# Reshaping a minibinder against the UPF0311 protein CMN63_02800

The surface covered by the binder consisted mostly of loops on the UPF0311 protein CMN63_02800, from Sphingomonadaceae. The binder, a 65-residue miniprotein, laid two helices across them. Every structure and binding outcome described here was computed, so however plausible, none is a measurement.

Target sequence: MSVERRSLLRAMPGVALASAMAPAQAADVDALTPPSLSLAFRLRVLIGPPQELGMVNGVRKRVIPITGGTVEGPRLQGRVLPGGADWQSIRADGTADILARYTLEAQDGTLISVTNPGYRHGPPEVLARIAAGQVVDPALYYFRTTPRFDVESDSVHGWLGRTVFLCTAGRYSDHVRLDIFAIS

Starting binder: SEEDEREYRAFEARFDELFGQLGEAKRQDDGSEASRARIADLKAQLYALNDDFDAFEERVRARRQ

This is the structural model for those sequences.
């Protein structure tokens, strides 16, 4: 019975019969632990001018080149290598579907591949200010991503390849700031 | 807390030191047994530091609950 069929204005406050069957009594105290977040590291990703593809099958597409940057954090320090980009698809309502791909070089020389999908959206007037190159308080829009990292499994950075991450981000005139949180 | 912040920065400094040493050891690796032993030792220290940091983060998380 679908959710659209209200659960039930049926005459038997059949709601009152909800307990006709004994529930399974295994201690449902086994409910999964809610996730918690801890800041793992921060990125400052330098960006170049957008490369506008225009309207592609009803979706505005563009490529934002990545030209460098930094990695700061206790367990990961280093730089963002040039050569990556953010491949964006912008929906009619202004939502950006983000897919960034780039490489980090850790302080010890280890290379780490980043795949970072996400969303950016907000009020039309805020998005227009960002599009005009203005720096806007990140609290006025939504910018969230779920990065994944590929790294040699037996390196000292191998924990990156088996941790789930969430990211809060902000767009600035020449860079994007990303705070990367590990889920535990 | 201020104590947690000091401890966090101490971890930060220790990671930076060990990662710097490992990077240098990799650049100077001549394939000898001594070079490989130095790299293995630095990796072992970093694995141990990772474990210590995990424990620190768990203590901080437990206090905030």
């Amino acid at each position: 019975m679908s959710v659209e069929r209200r659960s039930l204005l049926r005459a038997m406050p059949g709601v009152a019969l909800a307990s006709a069957m004994a529930p399974a009594q295994a201690a449902d105290v086994d409910a999964l632990t809610p996730p918690s977040l801890s800041l793992a590291f921060r990125l400052r990703v330098l960006i170049g001018p957008p490369q506008e593809l225009g309207m592609v099958n009803g979706v505005r597409k563009r490529v934002i080149p990545i030209t460098g940057g930094t990695v700061e954090g206790p367990r990961l320090q280093g730089r963002v290598l040039p050569g990556g980009a953010d491949w964006q698809s912008i929906r009619a309502d202004g939502t950006a579907d983000i897919l960034a791909r780039y490489t980090l070089e850790a302080q010890d020389g280890t290379l780490i591949s980043v795949t970072n999908p996400g969303y950016r959206h907000g009020p039309p007037e805020v998005l227009a200010r960002i599009a005009a190159g203005q720096v806007v308080d990140p609290a006025l829009y939504y910018f969230r991503t779920t990065p994944r990292f590929d790294v040699e499994s037996d390196s000292v950075h191998g924990w990156l390849g088996r941790t789930v991450f969430l990211c809060t981000a902000g767009r600035y005139s020449d860079h994007v700031r990303l705070d990367i949180f590990a889920i535990s | 807390s201020e104590e947690d912040e000091r401890e966090y920065r101490a971890f930060e400094a220790r990671f930076d030191e060990l990662f710097g040493q490992l990077g240098e050891a990799k650049r100077q690796d001549d394939g000898s047994e001594a070079s490989r032993a130095r790299i293995a030792d630095l990796k072992a220290q970093l694995y141990a530091l990772n474990d210590d940091f995990d424990a620190f983060e768990e203590r901080v998380r437990a206090r905030r609950q």

The binder's first helix ran from the target's Pro74 and Arg75 past Gln77 to Gln107, Asp108 and Thr110. Its second helix met Pro74, Arg75, Ser38 and the loop from Asp154 to Val156. Each design was made from, and compared with, the best one so far, called the incumbent. Replaced residues always belong to the binder.

## Design 1: Asn50 to Gln

Asn50, in the second helix, lay against the target's Arg75 and hydrogen-bonded to it. With Gln there, the predicted grip on the target was tighter, and this design became the incumbent.

Gln50 still rested on Arg75 but bonded instead to the backbone of target Val156, which binder Leu22 now also touched. The extra methylene probably let the amide bridge two target loops.

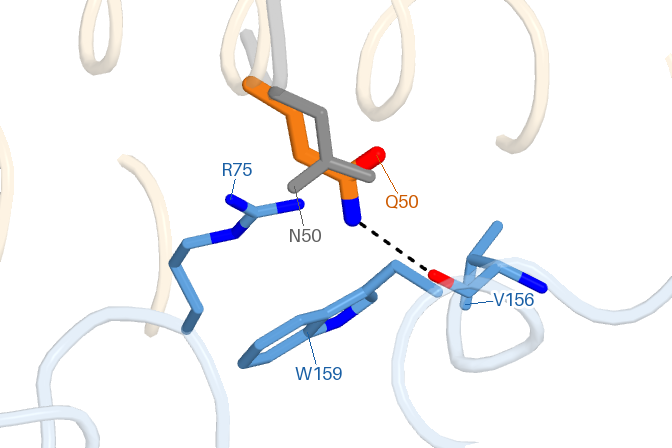
Asn50 to Gln beside target Arg75, Val156 and Trp159, with the old side chain gray, the new one orange and target residues blue. Dashes in these pictures mark polar contacts in a single prediction; some don't hold up in repeat predictions, and the text doesn't count them.

## Design 2: Gly20 to Gln and Phe53 to Glu

Gly20, in the first helix, only grazed target Gln107, while Phe53, in the second, covered Pro74 and Arg75. The pair was flagged as probably far looser in predicted binding than the incumbent, and was discarded.

No reliable pose emerged. Exchanging an aromatic ring for a carboxylate over proline was the likelier cause, although neither replacement was tested alone.

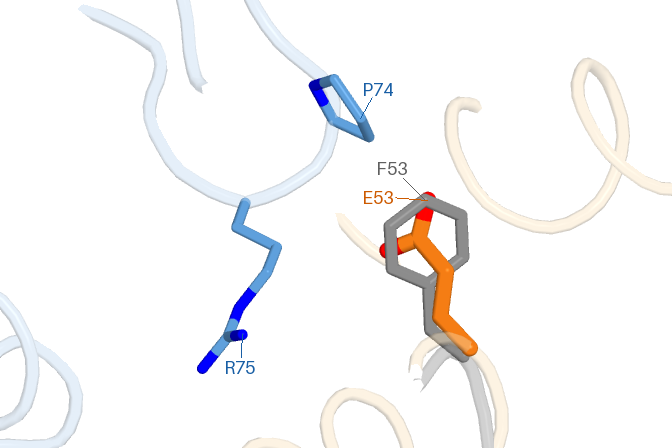
Phe53 to Glu near target Pro74 and Arg75, with the variant overlaid on the earlier pose.

## Design 3: Gln50 to Gly

Gln50 linked target Arg75 to the Val156 backbone. The Gly variant showed much poorer predicted binding, so Gln stayed.

The binder could not be placed with confidence. Glycine has no side chain to pack or bond with, and its flexibility may also have weakened the helix.

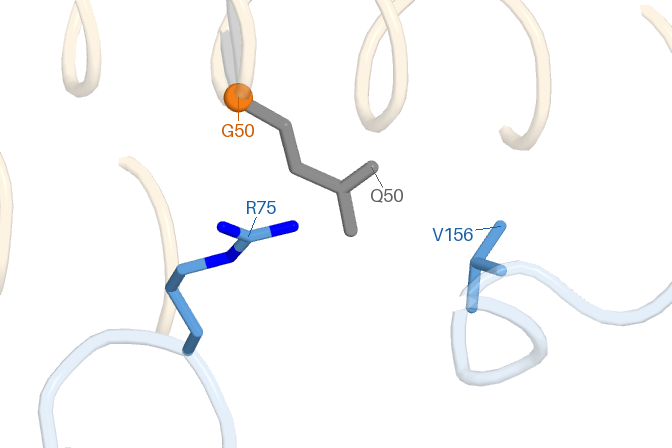
Gln50 to Gly near target Arg75 and Val156, superimposed on the earlier pose.

## Design 4: Phe19 to His

Phe19, in the first helix, sat among target Arg75, Gln107, Val156 and His157. His at this position had an essentially neutral influence on predicted binding, and the incumbent stood.

The smaller, more polar ring kept Gln107 and His157 but let go of Arg75 and Val156. Those lost contacts apparently contributed little.

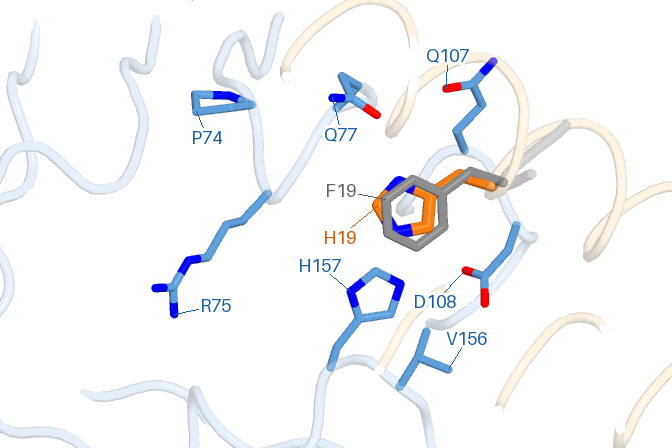
Phe19 to His amid target Pro74, Arg75, Gln77, Gln107, Asp108, Val156 and His157.

## Design 5: Leu22 to Lys

Leu22, in the first helix, nestled against target Asp108 and Val156. The change to Lys seemed to hurt predicted binding badly and was rejected.

The complex had no dependable arrangement. Although lysine might have paired with Asp108, the site probably needed leucine's branched hydrocarbon beside Val156, where a charge would be costly to bury.

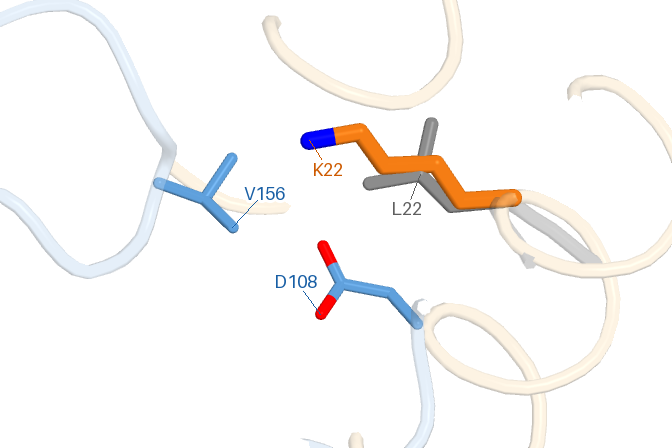
Leu22 to Lys near target Asp108 and Val156, shown on the earlier design's pose.

## Design 6: Tyr47 to Leu

Tyr47, in the second helix, leaned on target Val156 and hydrogen-bonded to the backbone of Asp154 and Ser155. The Leu variant's predicted grip was about as tight as before, and Tyr was retained.

Leu47 kept only the Val156 contact. Nonpolar cover there seemed sufficient, perhaps because water could satisfy the freed backbone groups.

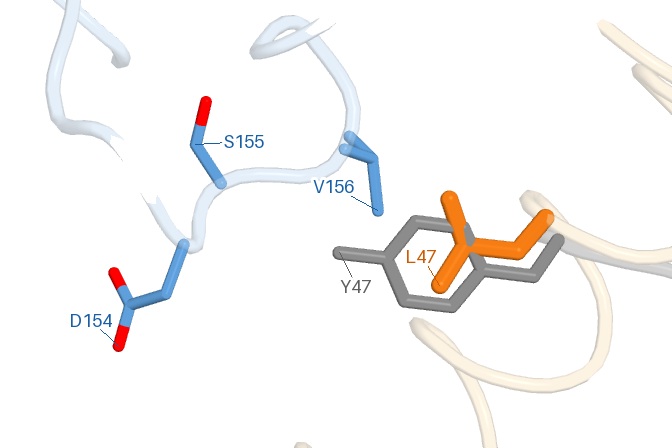
Tyr47 to Leu beside target Asp154, Ser155 and Val156.

## Design 7: Asp16 to Ser and Leu46 to Ile

Asp16, in the first helix, formed hydrogen bonds with target Gln107, and Leu46, in the second, touched Val156. Together the replacements were predicted to bind more tightly, and both entered the incumbent.

Ser16 stayed bonded to Gln107 and also bonded to Gln77, while Ile46 remained on Val156. New hydrogen bonds joined the backbone of binder Glu12 to target Gln77, and binder Lys43 to the backbone of target Asp154. A small hydroxyl may have suited the two glutamines, but the credit could not be divided between the replacements.

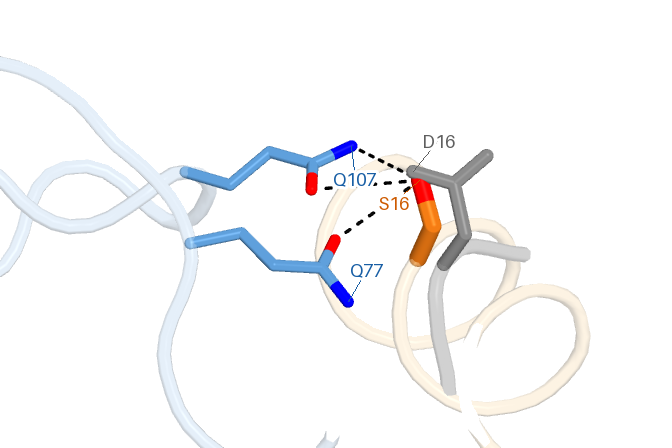
Asp16 to Ser beside target Gln77 and Gln107.

## Design 8: Lys43 to Gln

Lys43, in the second helix, lay along target Val156 and reached the Asp154 backbone. The Gln variant showed poorer computed binding and was set aside.

Gln43 preserved the packing but lost the hydrogen bond. Lysine's greater reach, and its positive charge near an acidic residue, plausibly made the difference.

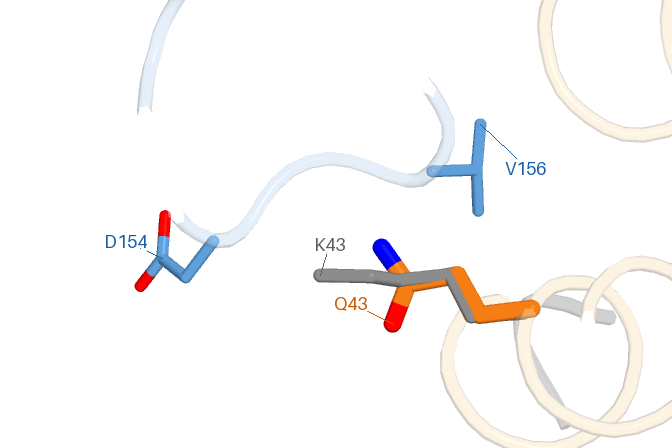
Lys43 to Gln beside target Asp154 and Val156.

## Design 9: Ile46 to Phe

Ile46 rested on target Val156. Phe in this part of the interface strongly disfavored predicted binding, so Ile remained.

Phe46 still touched Val156, and binder Phe19 gained contact with target Gln77. However, binder Tyr47 and Gln50 lost their hydrogen bonds to the target backbone from Asp154 to Val156. The bulky ring probably wedged the helix away from that loop.

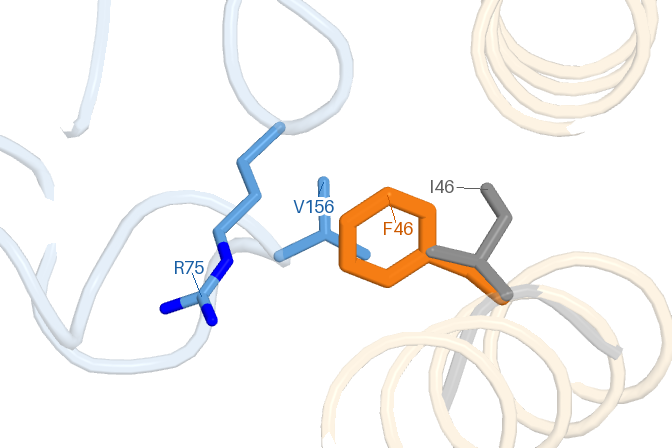
Ile46 to Phe near target Arg75 and Val156, with the old binder overlaid on the new pose.

## Design 10: Phe19 to Leu

Phe19 still contacted target Arg75, Gln107, Val156 and His157. Changing it to Leu seemed to do little to predicted binding, and the incumbent was kept.

Leu19 touched Gln107, Asp108 and His157, while binder Glu12 and Ser16 lost their bonds to target Gln77. Position 19 apparently did not require a ring.

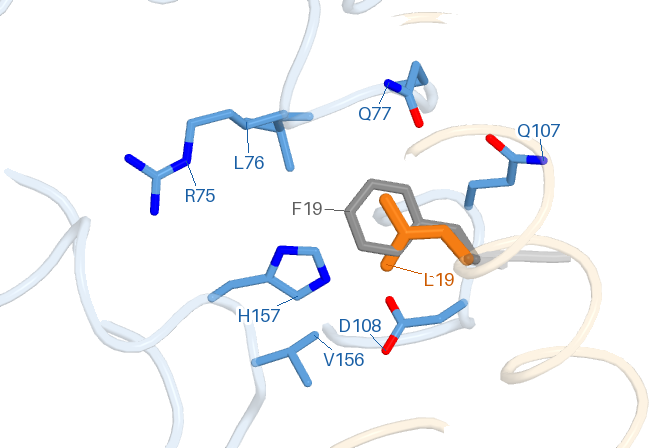
Phe19 to Leu amid target Arg75, Leu76, Gln77, Gln107, Asp108, Val156 and His157.

## Design 11: Tyr47 to Asn and Gln50 to Phe

Tyr47 and Gln50 both bonded to the backbone of the target loop from Asp154 to Val156, and packed on Val156 and Arg75 respectively. The double variant's modelled grip was looser, and it was dropped.

Asn47 made no lasting contact, and Phe50 lay against target Arg75 and Trp159 without bonding to Val156. Binder Glu57 gained a salt bridge to Arg75, but binder Phe15 left that arginine and Lys43 released target Asp154. The weakened hold on the loop probably explained the result, though either replacement could have been responsible.

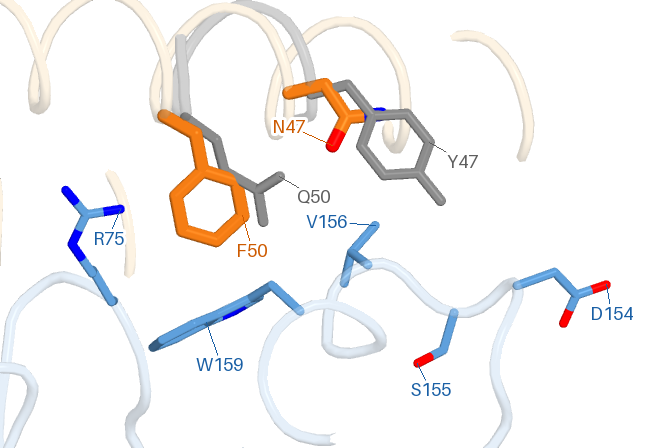
Gln50 to Phe and Tyr47 to Asn near target Arg75, Asp154, Ser155, Val156 and Trp159.

## Design 12: Glu12 to Gln and Glu57 to Arg

Glu12, in the first helix, touched target Pro74 and bonded through its backbone to Gln77. Glu57, in the second, just brushed Ser38 and Leu39. The pair was flagged as probably much looser in computed binding, and neither replacement was kept.

Gln12 preserved the old contacts, and Arg57 packed against and bonded to Ser38, but binder Lys43 and Tyr47 lost their bonds to target Asp154. The shift toward positive charge near target Arg75 may have been unfavorable; the contacts alone did not explain so large a loss.

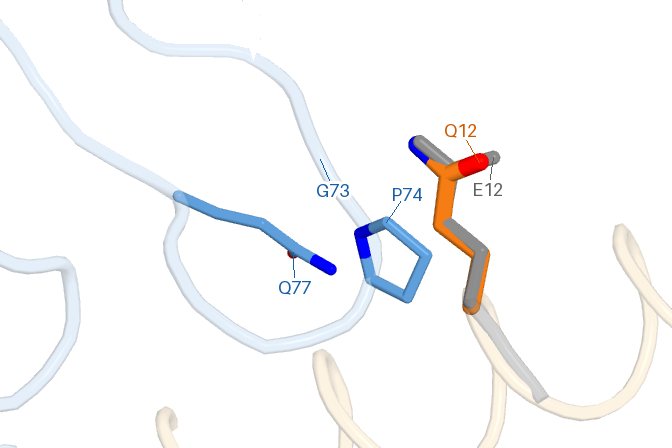
Glu12 to Gln beside target Gly73, Pro74 and Gln77.

## Design 13: Lys26 to Ser

Lys26, in the first helix, formed a salt bridge with target Asp108 and a hydrogen bond with Thr110. The Ser variant showed far poorer predicted binding and was rejected.

Its position on the target was uncertain. Short and uncharged, serine presumably could not anchor this end of the helix.

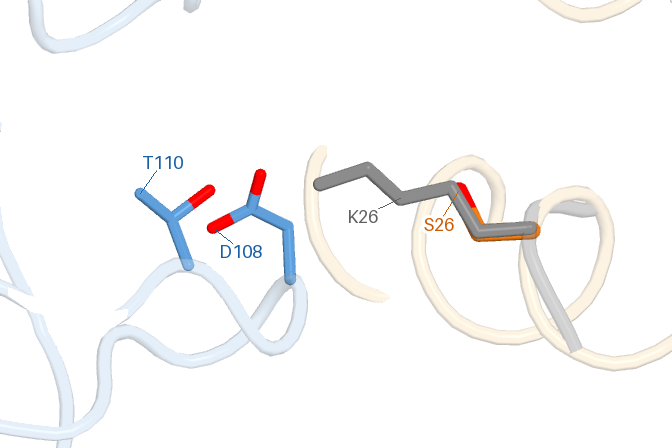
Lys26 to Ser near target Asp108 and Thr110, superimposed on the earlier pose.

## Design 14: Phe19 to Val

Phe19 spanned target Arg75, Gln107, Val156 and His157. Val there had a roughly neutral influence on modelled binding, leaving the incumbent in place.

Val19 reached only Gln107 and Asp108, and the backbone of binder Ser16 lost its bond to Gln107. As with His and Leu, contact with Gln107 survived, and the rest of phenylalanine's footprint seemed dispensable.

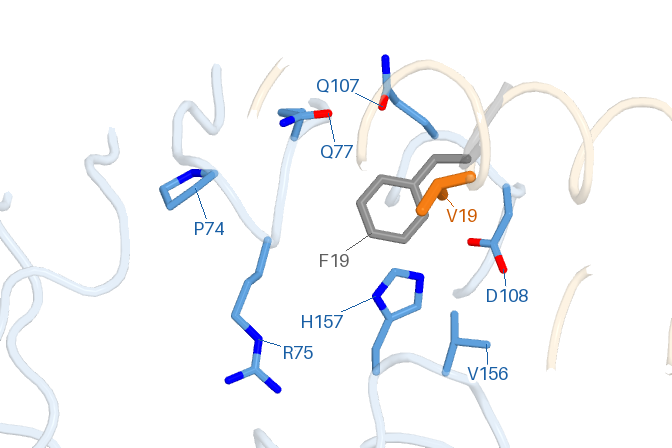
Phe19 to Val amid target Pro74, Arg75, Gln77, Gln107, Asp108, Val156 and His157.

## Design 15: Glu12 to Tyr

Glu12 lay on target Pro74, with its backbone bonded to Gln77. The change to Tyr seemed to help predicted binding, and this design became the incumbent.

Tyr12 spread over Gly73, Pro74 and Gln77 and hydrogen-bonded to the Gly73 backbone. Aromatic rings pack well on proline and glycine, which probably outweighed losing the backbone bond to Gln77 and the side-chain bond from binder Ser16 to target Gln107.

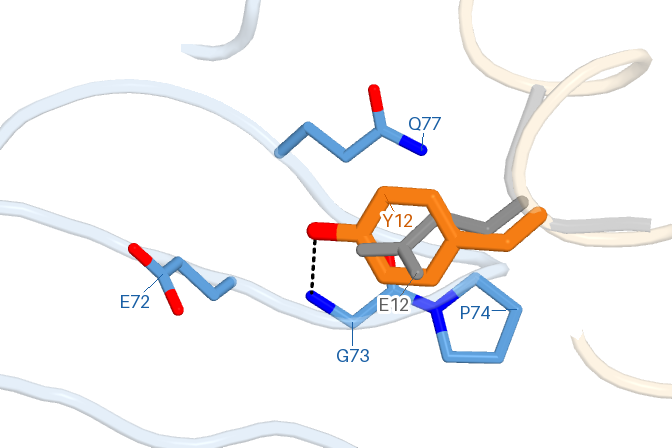
Glu12 to Tyr beside target Glu72, Gly73, Pro74 and Gln77.

## Design 16: Tyr12 to Glu and Ser16 to Asp

Tyr12 covered target Gly73, Pro74 and Gln77, while Ser16 bonded to Gln77 and, through its backbone, Gln107. With both starting residues restored, the predicted grip was looser, and the incumbent stood.

Glu12 lost Gly73, Asp16 exchanged the Gln77 hydrogen bond for a side-chain bond to Gln107, and binder Gln50 slipped off target Arg75. Removing tyrosine could by itself have accounted for the decline, so the separate value of Ser16 remained unresolved.

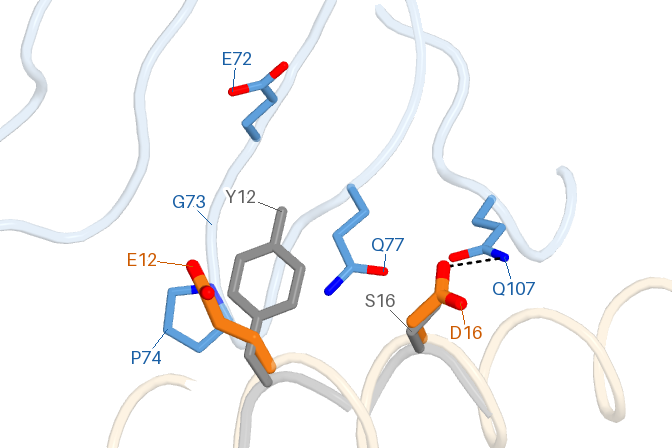
Tyr12 to Glu and Ser16 to Asp near target Glu72, Gly73, Pro74, Gln77 and Gln107.

## What this target wants from a binder

Design 15 was the best overall, carrying Tyr12, Ser16, Ile46 and Gln50. It had a confidently modelled interface and far better predicted binding than the starting binder.

Final binder: SEEDEREYRAFYARFSELFGQLGEAKRQDDGSEASRARIADLKAQIYALQDDFDAFEERVRARRQ

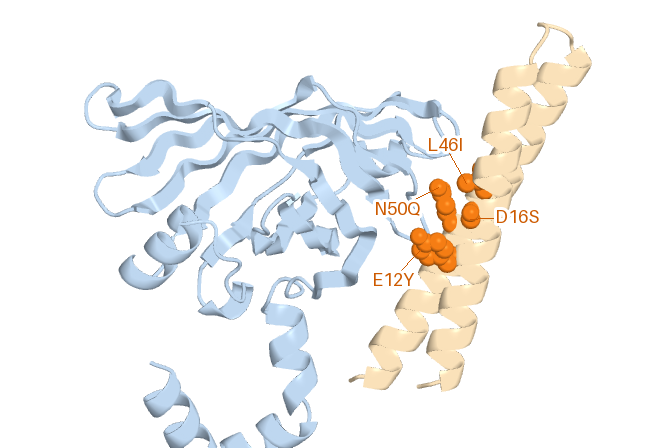
The final complex, with the target pale blue, the binder pale orange and side chains that differ from the start as orange spheres.

Around target Pro74, the predictions favored aromatic cover. Binder Tyr12 earned its place alone, and Phe53 was implicated only through a paired replacement. Tyr8 and Phe15 shared this patch, and Asp54 paired with target Arg75, but these three were never varied.

Around target Val156, they favored medium-sized aliphatic residues, Leu22 and Ile46, together with Gln50, whose amide reached the backbone. Long, positive side chains were preferred near the target's aspartates: Lys26 at Asp108 and Lys43 at Asp154. Ser16 fitted between target Gln77 and Gln107, though its benefit was not separated from that of Ile46. Position 19 tolerated His, Leu and Val, and position 47 accepted Leu.

The predictions argued against lysine at 22, a bulky ring at 46, glycine at 50, and shorter, neutral substitutes for Lys26 or Lys43. They also disfavored three combinations: Gln20 with Glu53, Asn47 with Phe50, and Gln12 with Arg57.